Nanobody variants against a bacterial hydrolase: worked problems

The target is 2-amino-thiazoline-4-carboxylic acid hydrolase from Alphaproteobacteria (possibly one domain of it), and the binder is a nanobody.
Target sequence: MNSDIPILHRREIEARVIQPIYKEMVEAFGKKAALEVLSRAIASDAIVHGKNCAETQEGKNDIAGFVELFKLWTAEEALTIDLLEETNHVLSFNVTRCRYAEMYDKMGISEIGAVLSCGRDGNFCKGYNPDLTLERSQTIMRGASFCDFRYQLIDEEEDFTEE
Starting nanobody, the first current lead: QVQLQESGGGSVQAGGSLKLSCAASGRTFIIILMGWFRQAPGQDREFVATILLNGLPVYADSVKGRFTISRDNAKNTGYLQMNSLKPEDTAVYYCAAIILLSLEALKFKAYWGQGTQVTVSS

The predicted pose of the binder on its target:
Amino acid sequence: MNSDIPILHRREIEARVIQPIYKEMVEAFGKKAALEVLSRAIASDAIVHGKNCAETQEGKNDIAGFVELFKLWTAEEALTIDLLEETNHVLSFNVTRCRYAEMYDKMGISEIGAVLSCGRDGNFCKGYNPDLTLERSQTIMRGASFCDFRYQLIDEEEDFTEE
Amino acid sequence: QVQLQESGGGSVQAGGSLKLSCAASGRTFIIILMGWFRQAPGQDREFVATILLNGLPVYADSVKGRFTISRDNAKNTGYLQMNSLKPEDTAVYYCAAIILLSLEALKFKAYWGQGTQVTVSS
Repeated sequence: MNSDIPILHRREIEARVIQPIYKEMVEAFGKKAALEVLSRAIASDAIVHGKNCAETQEGKNDIAGFVELFKLWTAEEALTIDLLEETNHVLSFNVTRCRYAEMYDKMGISEIGAVLSCGRDGNFCKGYNPDLTLERSQTIMRGASFCDFRYQLIDEEEDFTEE
Repeated sequence: QVQLQESGGGSVQAGGSLKLSCAASGRTFIIILMGWFRQAPGQDREFVATILLNGLPVYADSVKGRFTISRDNAKNTGYLQMNSLKPEDTAVYYCAAIILLSLEALKFKAYWGQGTQVTVSS
């Protein structure tokens, strides 16, 4: 398994490059078009990232594998998490503090923070395991008091090795 | 220092097709994204389509399914294939690009072409 940097640091590095690109896009294209292009680009990158993680990790690309990978997102207390449920098919938690949001605010780019981070979460799942889906109705990045992460892994009826 | 030149515009009847090209020239540069915008008389410039370095396209809703954007990175050229053209597509079409000028300084710059006329008659 490769050694990776904490995702909070990765997002900071990415944001430093994206910020001047986004600024040029807004000045040239207008905010609506700039956000649409950025959102599509980030979504595509998140899918690739999920695929790479799935190919690199040992074992199955299931809930347990996802939880291990997620430590990169929580490293250095980047997220404060209230775990609600964790089974072979369900992972549910709330995020009550998001240092990604705080970082984007310090950088002066809060307006695209949801695109740069929150917009990745469901797309990462598509790349990691297409049967792993995310439901989330609110985020701290968009002003809620917590993020409601609800993952579900849809199993094949004949697969009894997912224990 | 970087210049964008459009070509392929012209007149066509409704339902017809046109293919626009946008060639970028200059010494050393990397095109981060390339795109097309259009402006009809008396209207604001409107987004049509963009394509990223990795080939990811983004389309305006008004052209989705009818227009296809592509790029040839070796030639620094982008293309817009416009099918099923409507009179509402009549406009001056501008190529635009975001170009990396200096990775060390994180310097990016937007460039615009001079525009090419597309006219779609009923």
Every structure and every effect on binding described here is computed, a model's reasonable guess rather than a measurement. Residues are numbered sequentially along each chain.

Problem: Leu52 of the binder sits in CDR2. May I ask you to tell me whether the L52R variant is predicted to bind the target less or more avidly than the current lead?

Solution: Less avidly, by the prediction, so the current lead stays. The mutation replaces a greasy side chain with a long, positively charged one. The model places neither version on the target with confidence, so no contact explains the result. A tentative inference is that this position disfavors charge.

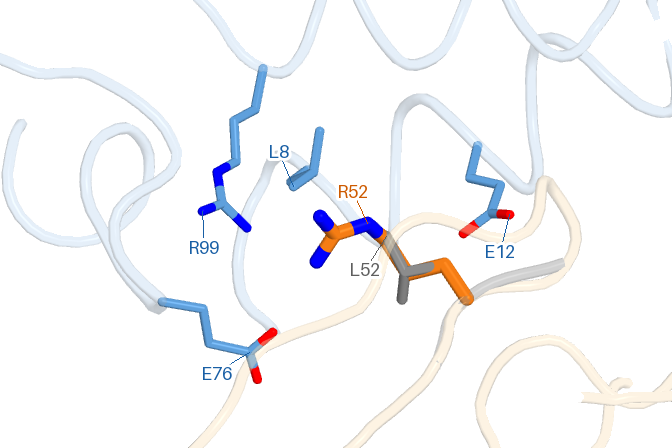
Close-up of L52R, with the old binder laid onto the new pose: old side chain gray, new one orange, and target residues Leu8, Glu12, Glu76 and Arg99 blue. Dashes in these pictures mark polar contacts in a single prediction; the text follows the consensus of the predictions, so the two can differ.

Problem: Leu33 of the binder lies in CDR1. If the binder carried L33K, would its predicted binding to the target get stronger?

Solution: No, it is predicted to weaken instead, and the mutation is not kept. Lysine swaps an oily side chain for a charged one. Neither version has a trustworthy placement, so the contacts are silent; perhaps the charge is costly where leucine's greasiness is useful.

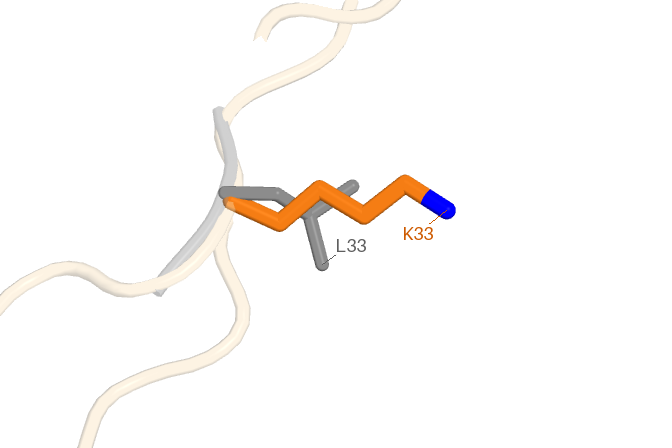
Close-up of L33K, with the old binder laid onto the new pose and no target residue close enough to be drawn.

Problem: Ile32 is in the binder's CDR1 and Val58 in its CDR2. If we make I32P and V58L together, do we lose predicted affinity?

Solution: Yes, predicted affinity falls, and the current lead is unchanged. Proline stiffens the backbone at position 32, while leucine only enlarges an already greasy side chain at 58. The model settles on no reliable contacts before or after, and the pair cannot show which mutation is responsible.

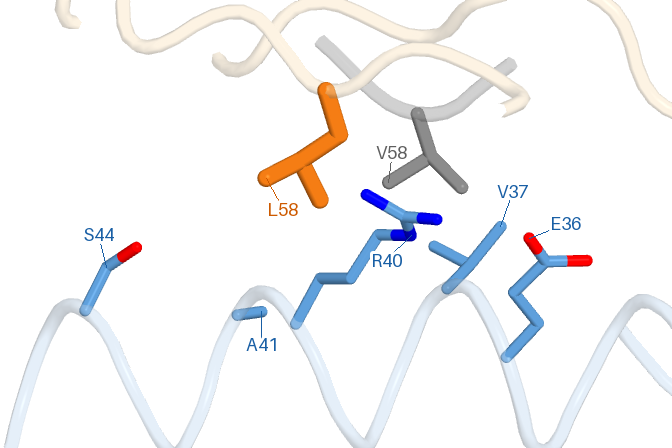
Close-up of V58L, with target residues Glu36, Val37, Arg40, Ala41 and Ser44.

Problem: Two CDR2 residues of the binder change at once, Leu56 and Val58. Classify the L56F, V58I variant as affinity-enhancing, affinity-reducing or neutral toward the target, as predicted.

Solution: Affinity-reducing, according to the prediction; the lead does not move. Both mutations keep the side chains hydrophobic and make them bulkier or, at 56, aromatic. Neither residue has a dependable contact in either model, so the cause stays open, as does the share of each mutation.

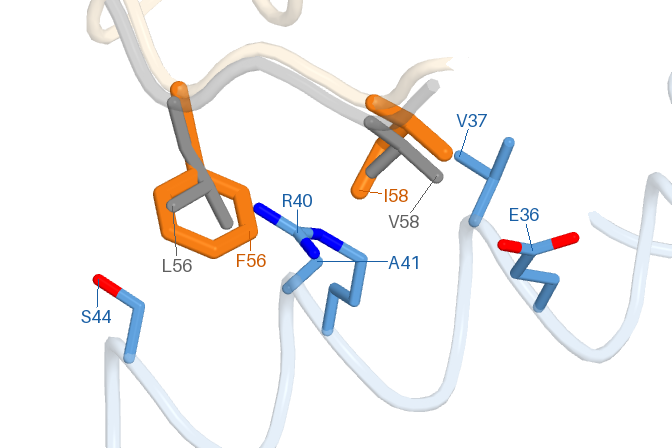
Close-up of V58I and L56F, with target residues Glu36, Val37, Arg40, Ala41 and Ser44.

Problem: This variant joins L56I in CDR2 with K109P in CDR3. Is it predicted to bind the target less or more avidly than the current lead?

Solution: Less avidly, the model predicts, and neither mutation is carried forward. L56I merely reshapes a greasy side chain, whereas K109P removes a positive charge and adds a rigid residue to the loop. That makes K109P the bigger chemical change, but with no reliable pose on either side the pair alone cannot assign the loss.

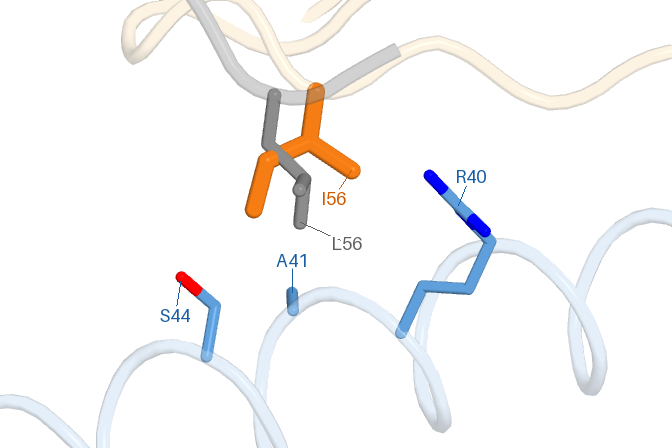
Close-up of L56I, with target residues Arg40, Ala41 and Ser44.

Problem: If the binder carried L52Y and P57I, both in CDR2, would its predicted binding to the target get stronger?

Solution: No, it is expected to weaken, so the current lead remains. Tyrosine brings an aromatic ring with a polar hydroxyl to position 52, and isoleucine replaces a rigid proline at 57. No confident contacts exist for either residue, old or new, and the two effects cannot be separated.

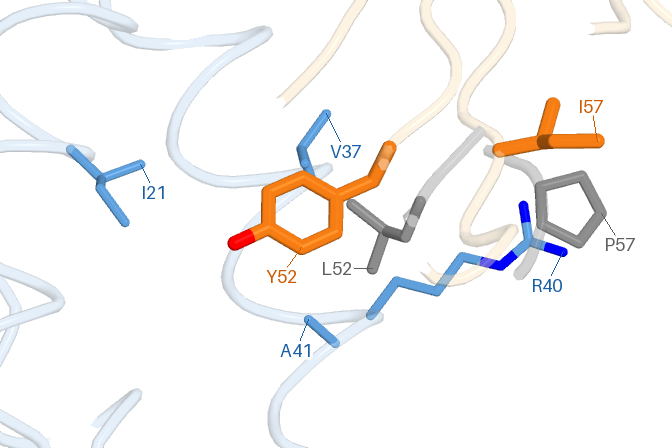
Close-up of L52Y and P57I, with target residues Ile21, Val37, Arg40 and Ala41.

Problem: If we make N54S and P57W, again both in the binder's CDR2, do we lose predicted affinity?

Solution: Yes, affinity is predicted to fall, and both mutations are dropped. N54S trades one small polar side chain for a smaller one; P57W puts a very large aromatic in place of proline. The model offers no firm contacts to explain the loss or to divide it between them.

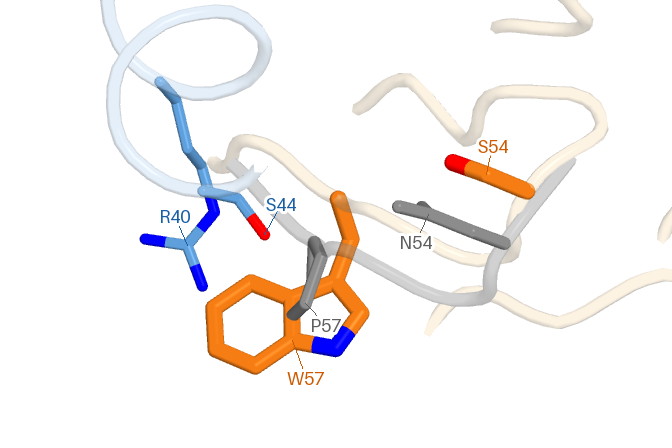
Close-up of P57W and N54S, with target residues Arg40 and Ser44.

Problem: Now V58I is made alone, in CDR2. Classify this variant as affinity-enhancing, affinity-reducing or neutral toward the target, as predicted.

Solution: Neutral, or close to it, by the prediction; the current lead is kept. Isoleucine is valine with slightly more greasy bulk, so a small effect is plausible, though there is still no reliable pose to check. Because L56F with V58I is predicted to be weaker, L56F, or the pairing itself, is the likelier source of that loss.

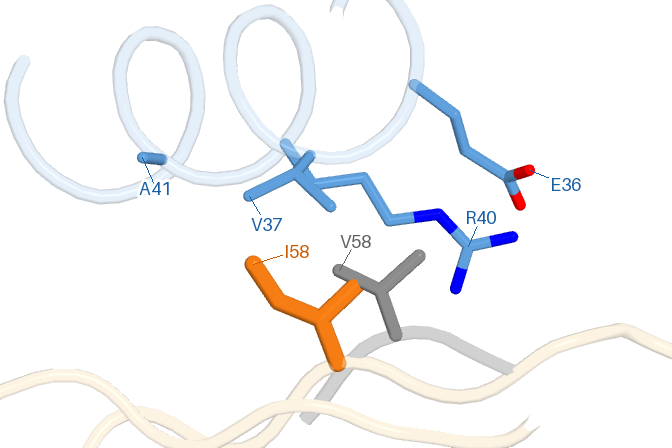
Close-up of V58I, with target residues Glu36, Val37, Arg40 and Ala41.

Problem: Next is L56I by itself, in CDR2. Is this variant predicted to bind the target less avidly, more avidly or equally avidly compared with the current lead?

Solution: About equally avidly, as predicted, and the lead stays as it is. Leucine and isoleucine have the same size and greasiness and differ only in shape. Contacts remain unresolved. The comparison casts suspicion on K109P, or on its combination with L56I, for the earlier predicted loss.

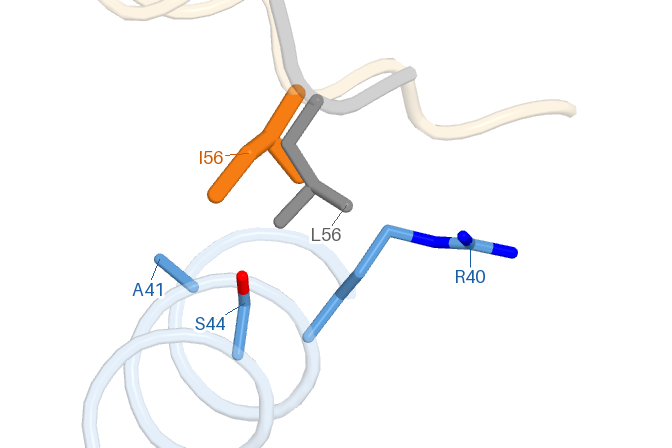
Close-up of L56I, with target residues Arg40, Ala41 and Ser44.

Problem: If the binder carried L52T in CDR2, would its predicted binding to the target get stronger?

Solution: No, it is predicted to weaken, and Leu52 stays. Threonine is smaller and more polar than leucine. Neither has a dependable placement, but the result fits the idea that position 52 favors a large, greasy side chain.

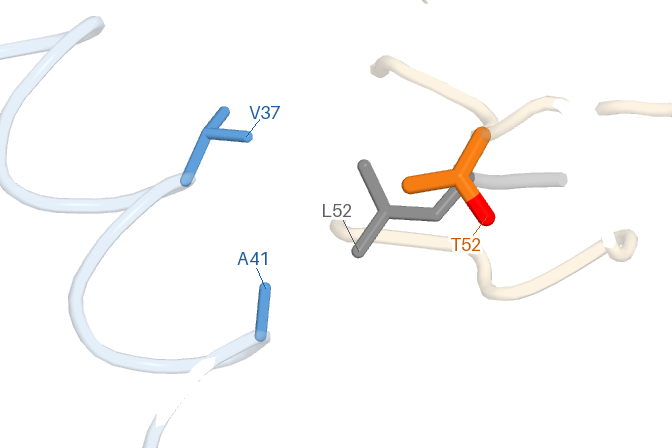
Close-up of L52T, with target residues Val37 and Ala41.

Problem: If we make V58I in CDR2 together with A110H in CDR3, do we lose predicted affinity?

Solution: No, we gain it, by a large predicted margin, and this variant becomes the current lead. The previous lead has no trustworthy pose; this one does. Ile58 rests against the target's Val37 and Arg40. His110 hydrogen-bonds to the target's Glu24 through both its backbone and its side chain, and also touches Glu27 and Ala28. As V58I alone is predicted to be neutral, A110H appears to be needed for the gain, plausibly because histidine offers a polar partner to Glu24 that alanine lacks. Ile58 may still help in combination.

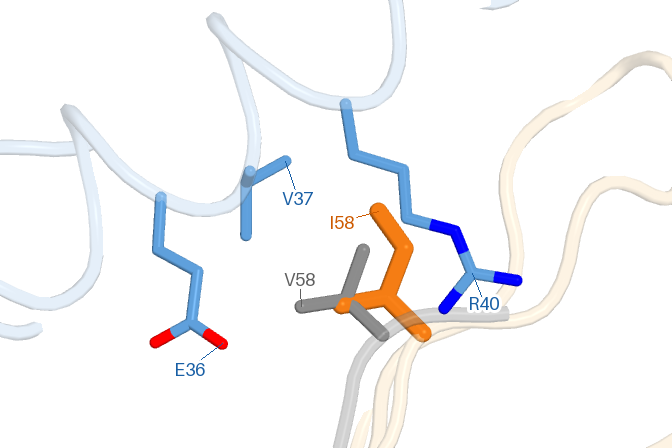
Close-up of V58I, with target residues Glu36, Val37 and Arg40.

Problem: Starting from that lead, L52F and Y59E are made together in CDR2. Classify the variant as affinity-enhancing, affinity-reducing or neutral toward the target, as predicted.

Solution: Affinity-enhancing, the model predicts, and both mutations enter the current lead. Leu52 touches the target's Ala41; Phe52 reaches both Val37 and Ala41. Tyr59 makes only slight contact with Glu36 and Arg40, whereas Glu59 forms a hydrogen bond from its backbone to Arg40. Nearby, the binder's Phe47 gains contact with Val37 and Leu56 shifts from Arg40 to Ala41, while Thr50 loses its hold on Val37 and Pro57 its backbone hydrogen bond to Arg40. Phenylalanine's larger greasy surface probably suits this patch, but the credit cannot be divided.

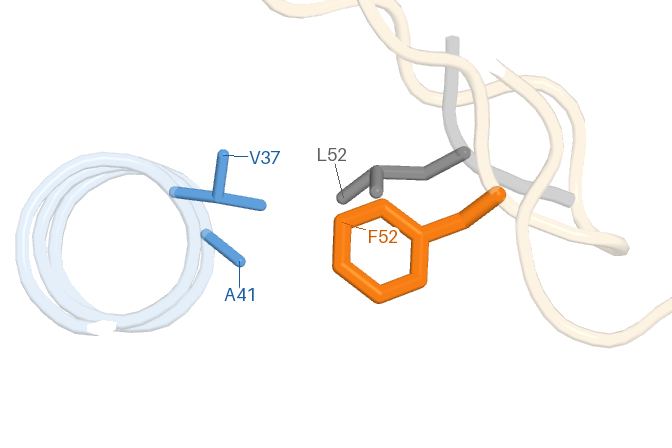
Close-up of L52F, with target residues Val37 and Ala41.

Problem: This variant combines L33V in CDR1 with L56I in CDR2. Is it predicted to bind the target less or more avidly than the current lead?

Solution: Far less avidly, by the prediction, so neither mutation is kept. In the lead, Leu33 lies against the target's Met25 and Phe29, and Leu56 against Ala41 and Ser44. In the variant the model loses its reliable pose, and those contacts with it. Valine is shorter than leucine and may fill the space beside Met25 and Phe29 less well, but the two mutations are not separated here.

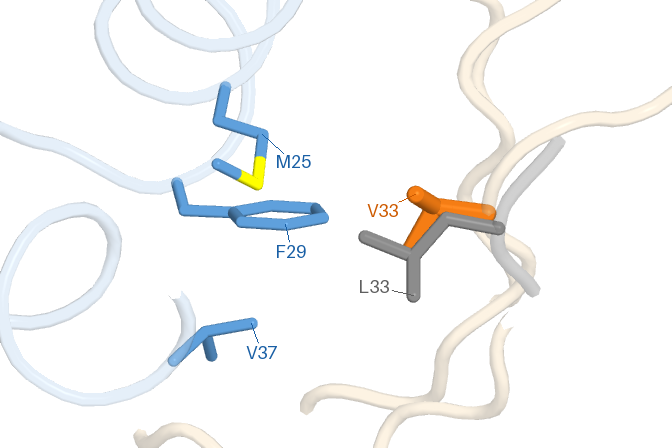
Close-up of L33V, with target residues Met25, Phe29 and Val37.

Problem: If the binder carried T50V, in CDR2, would its predicted binding to the target get stronger?

Solution: Yes, it is predicted to get stronger, and T50V joins the current lead. Thr50 only grazes the target's Val37, while Val50 sits firmly against it. The two side chains are similar in size, so the likely reason is that valine swaps a polar hydroxyl for a greasy methyl next to a greasy neighbor. This mutation is made alone, so the predicted gain is its own.

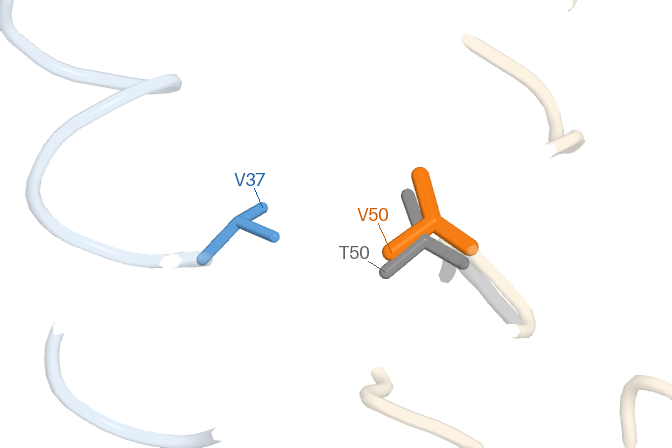
Close-up of T50V, with target residue Val37.

Problem: If we make L56P in CDR2 and F108D in CDR3, do we lose predicted affinity?

Solution: Yes, predicted affinity falls far, and the lead is unchanged. In the lead, Leu56 touches the target's Ala41 and Ser44, and Phe108 covers Pro20, Ile21 and Glu24. The variant has no reliable pose, so both sets of contacts vanish. Aspartate gives up a large aromatic surface and brings a negative charge to a site near Glu24, a plausible cost, though L56P may contribute too.

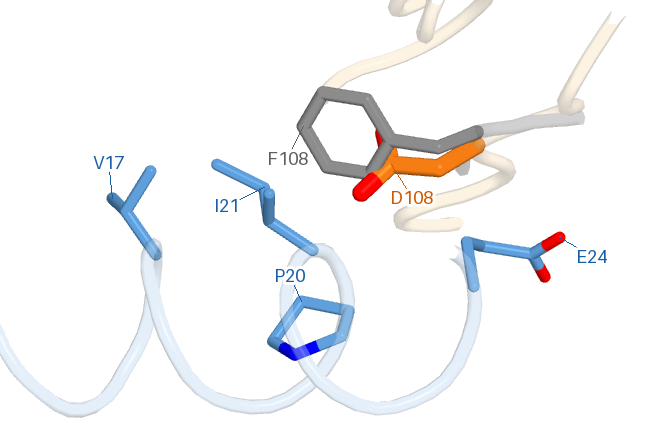
Close-up of F108D, with target residues Val17, Pro20, Ile21 and Glu24.

The best design overall is the T50V variant, which carries L52F, V58I, Y59E and A110H as well. It is predicted to bind far better than the starting nanobody, with moderate confidence in its modelled interface.
Final nanobody: QVQLQESGGGSVQAGGSLKLSCAASGRTFIIILMGWFRQAPGQDREFVAVIFLNGLPIEADSVKGRFTISRDNAKNTGYLQMNSLKPEDTAVYYCAAIILLSLEALKFKHYWGQGTQVTVSS

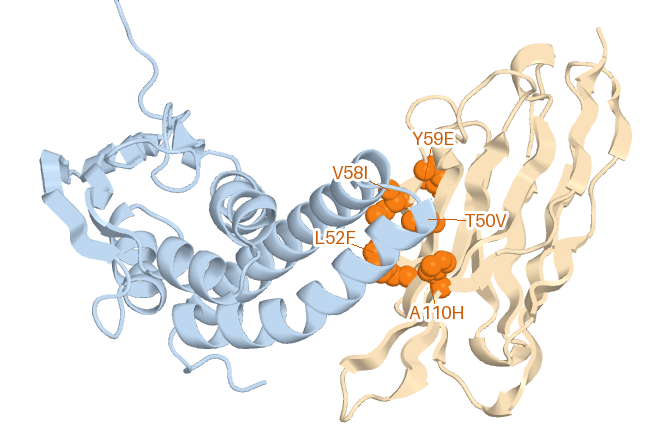
The whole final complex, with the target pale blue, the binder pale orange and the side chains that differ from the start shown as orange spheres.

What does this target want from a binder? The modelled site is a helical surface, greasy along Val37 and Ala41 and around Pro20, Ile21, Met25 and Phe29, with charged Glu24 and Arg40 among them. Against Val37 and Ala41 the predictions favor hydrophobic side chains in CDR2: valine at 50, most clearly, and phenylalanine at 52, though that one is tested only alongside Y59E. Arginine and threonine at 52 are predicted to cost affinity. Isoleucine at 58 fits the same patch but is neutral alone in the starting design. Leu56 is best left in place: isoleucine there is neutral early on, and the losses with phenylalanine or proline come in pairs.

Toward Glu24, the predictions favor a polar partner such as His110, and a large greasy residue such as Phe108 beside it; aspartate at 108 looks unwise, with the doubt that L56P accompanies it. At 33, leucine suits Met25 and Phe29, and lysine is predicted to be worse. Ile98 and Trp112 also touch this region, but no variant tests them. Near Arg40, the backbone of Glu59 helps hold the loop, while the binder's Lys64 places a like charge close by, a feature not worth adding to.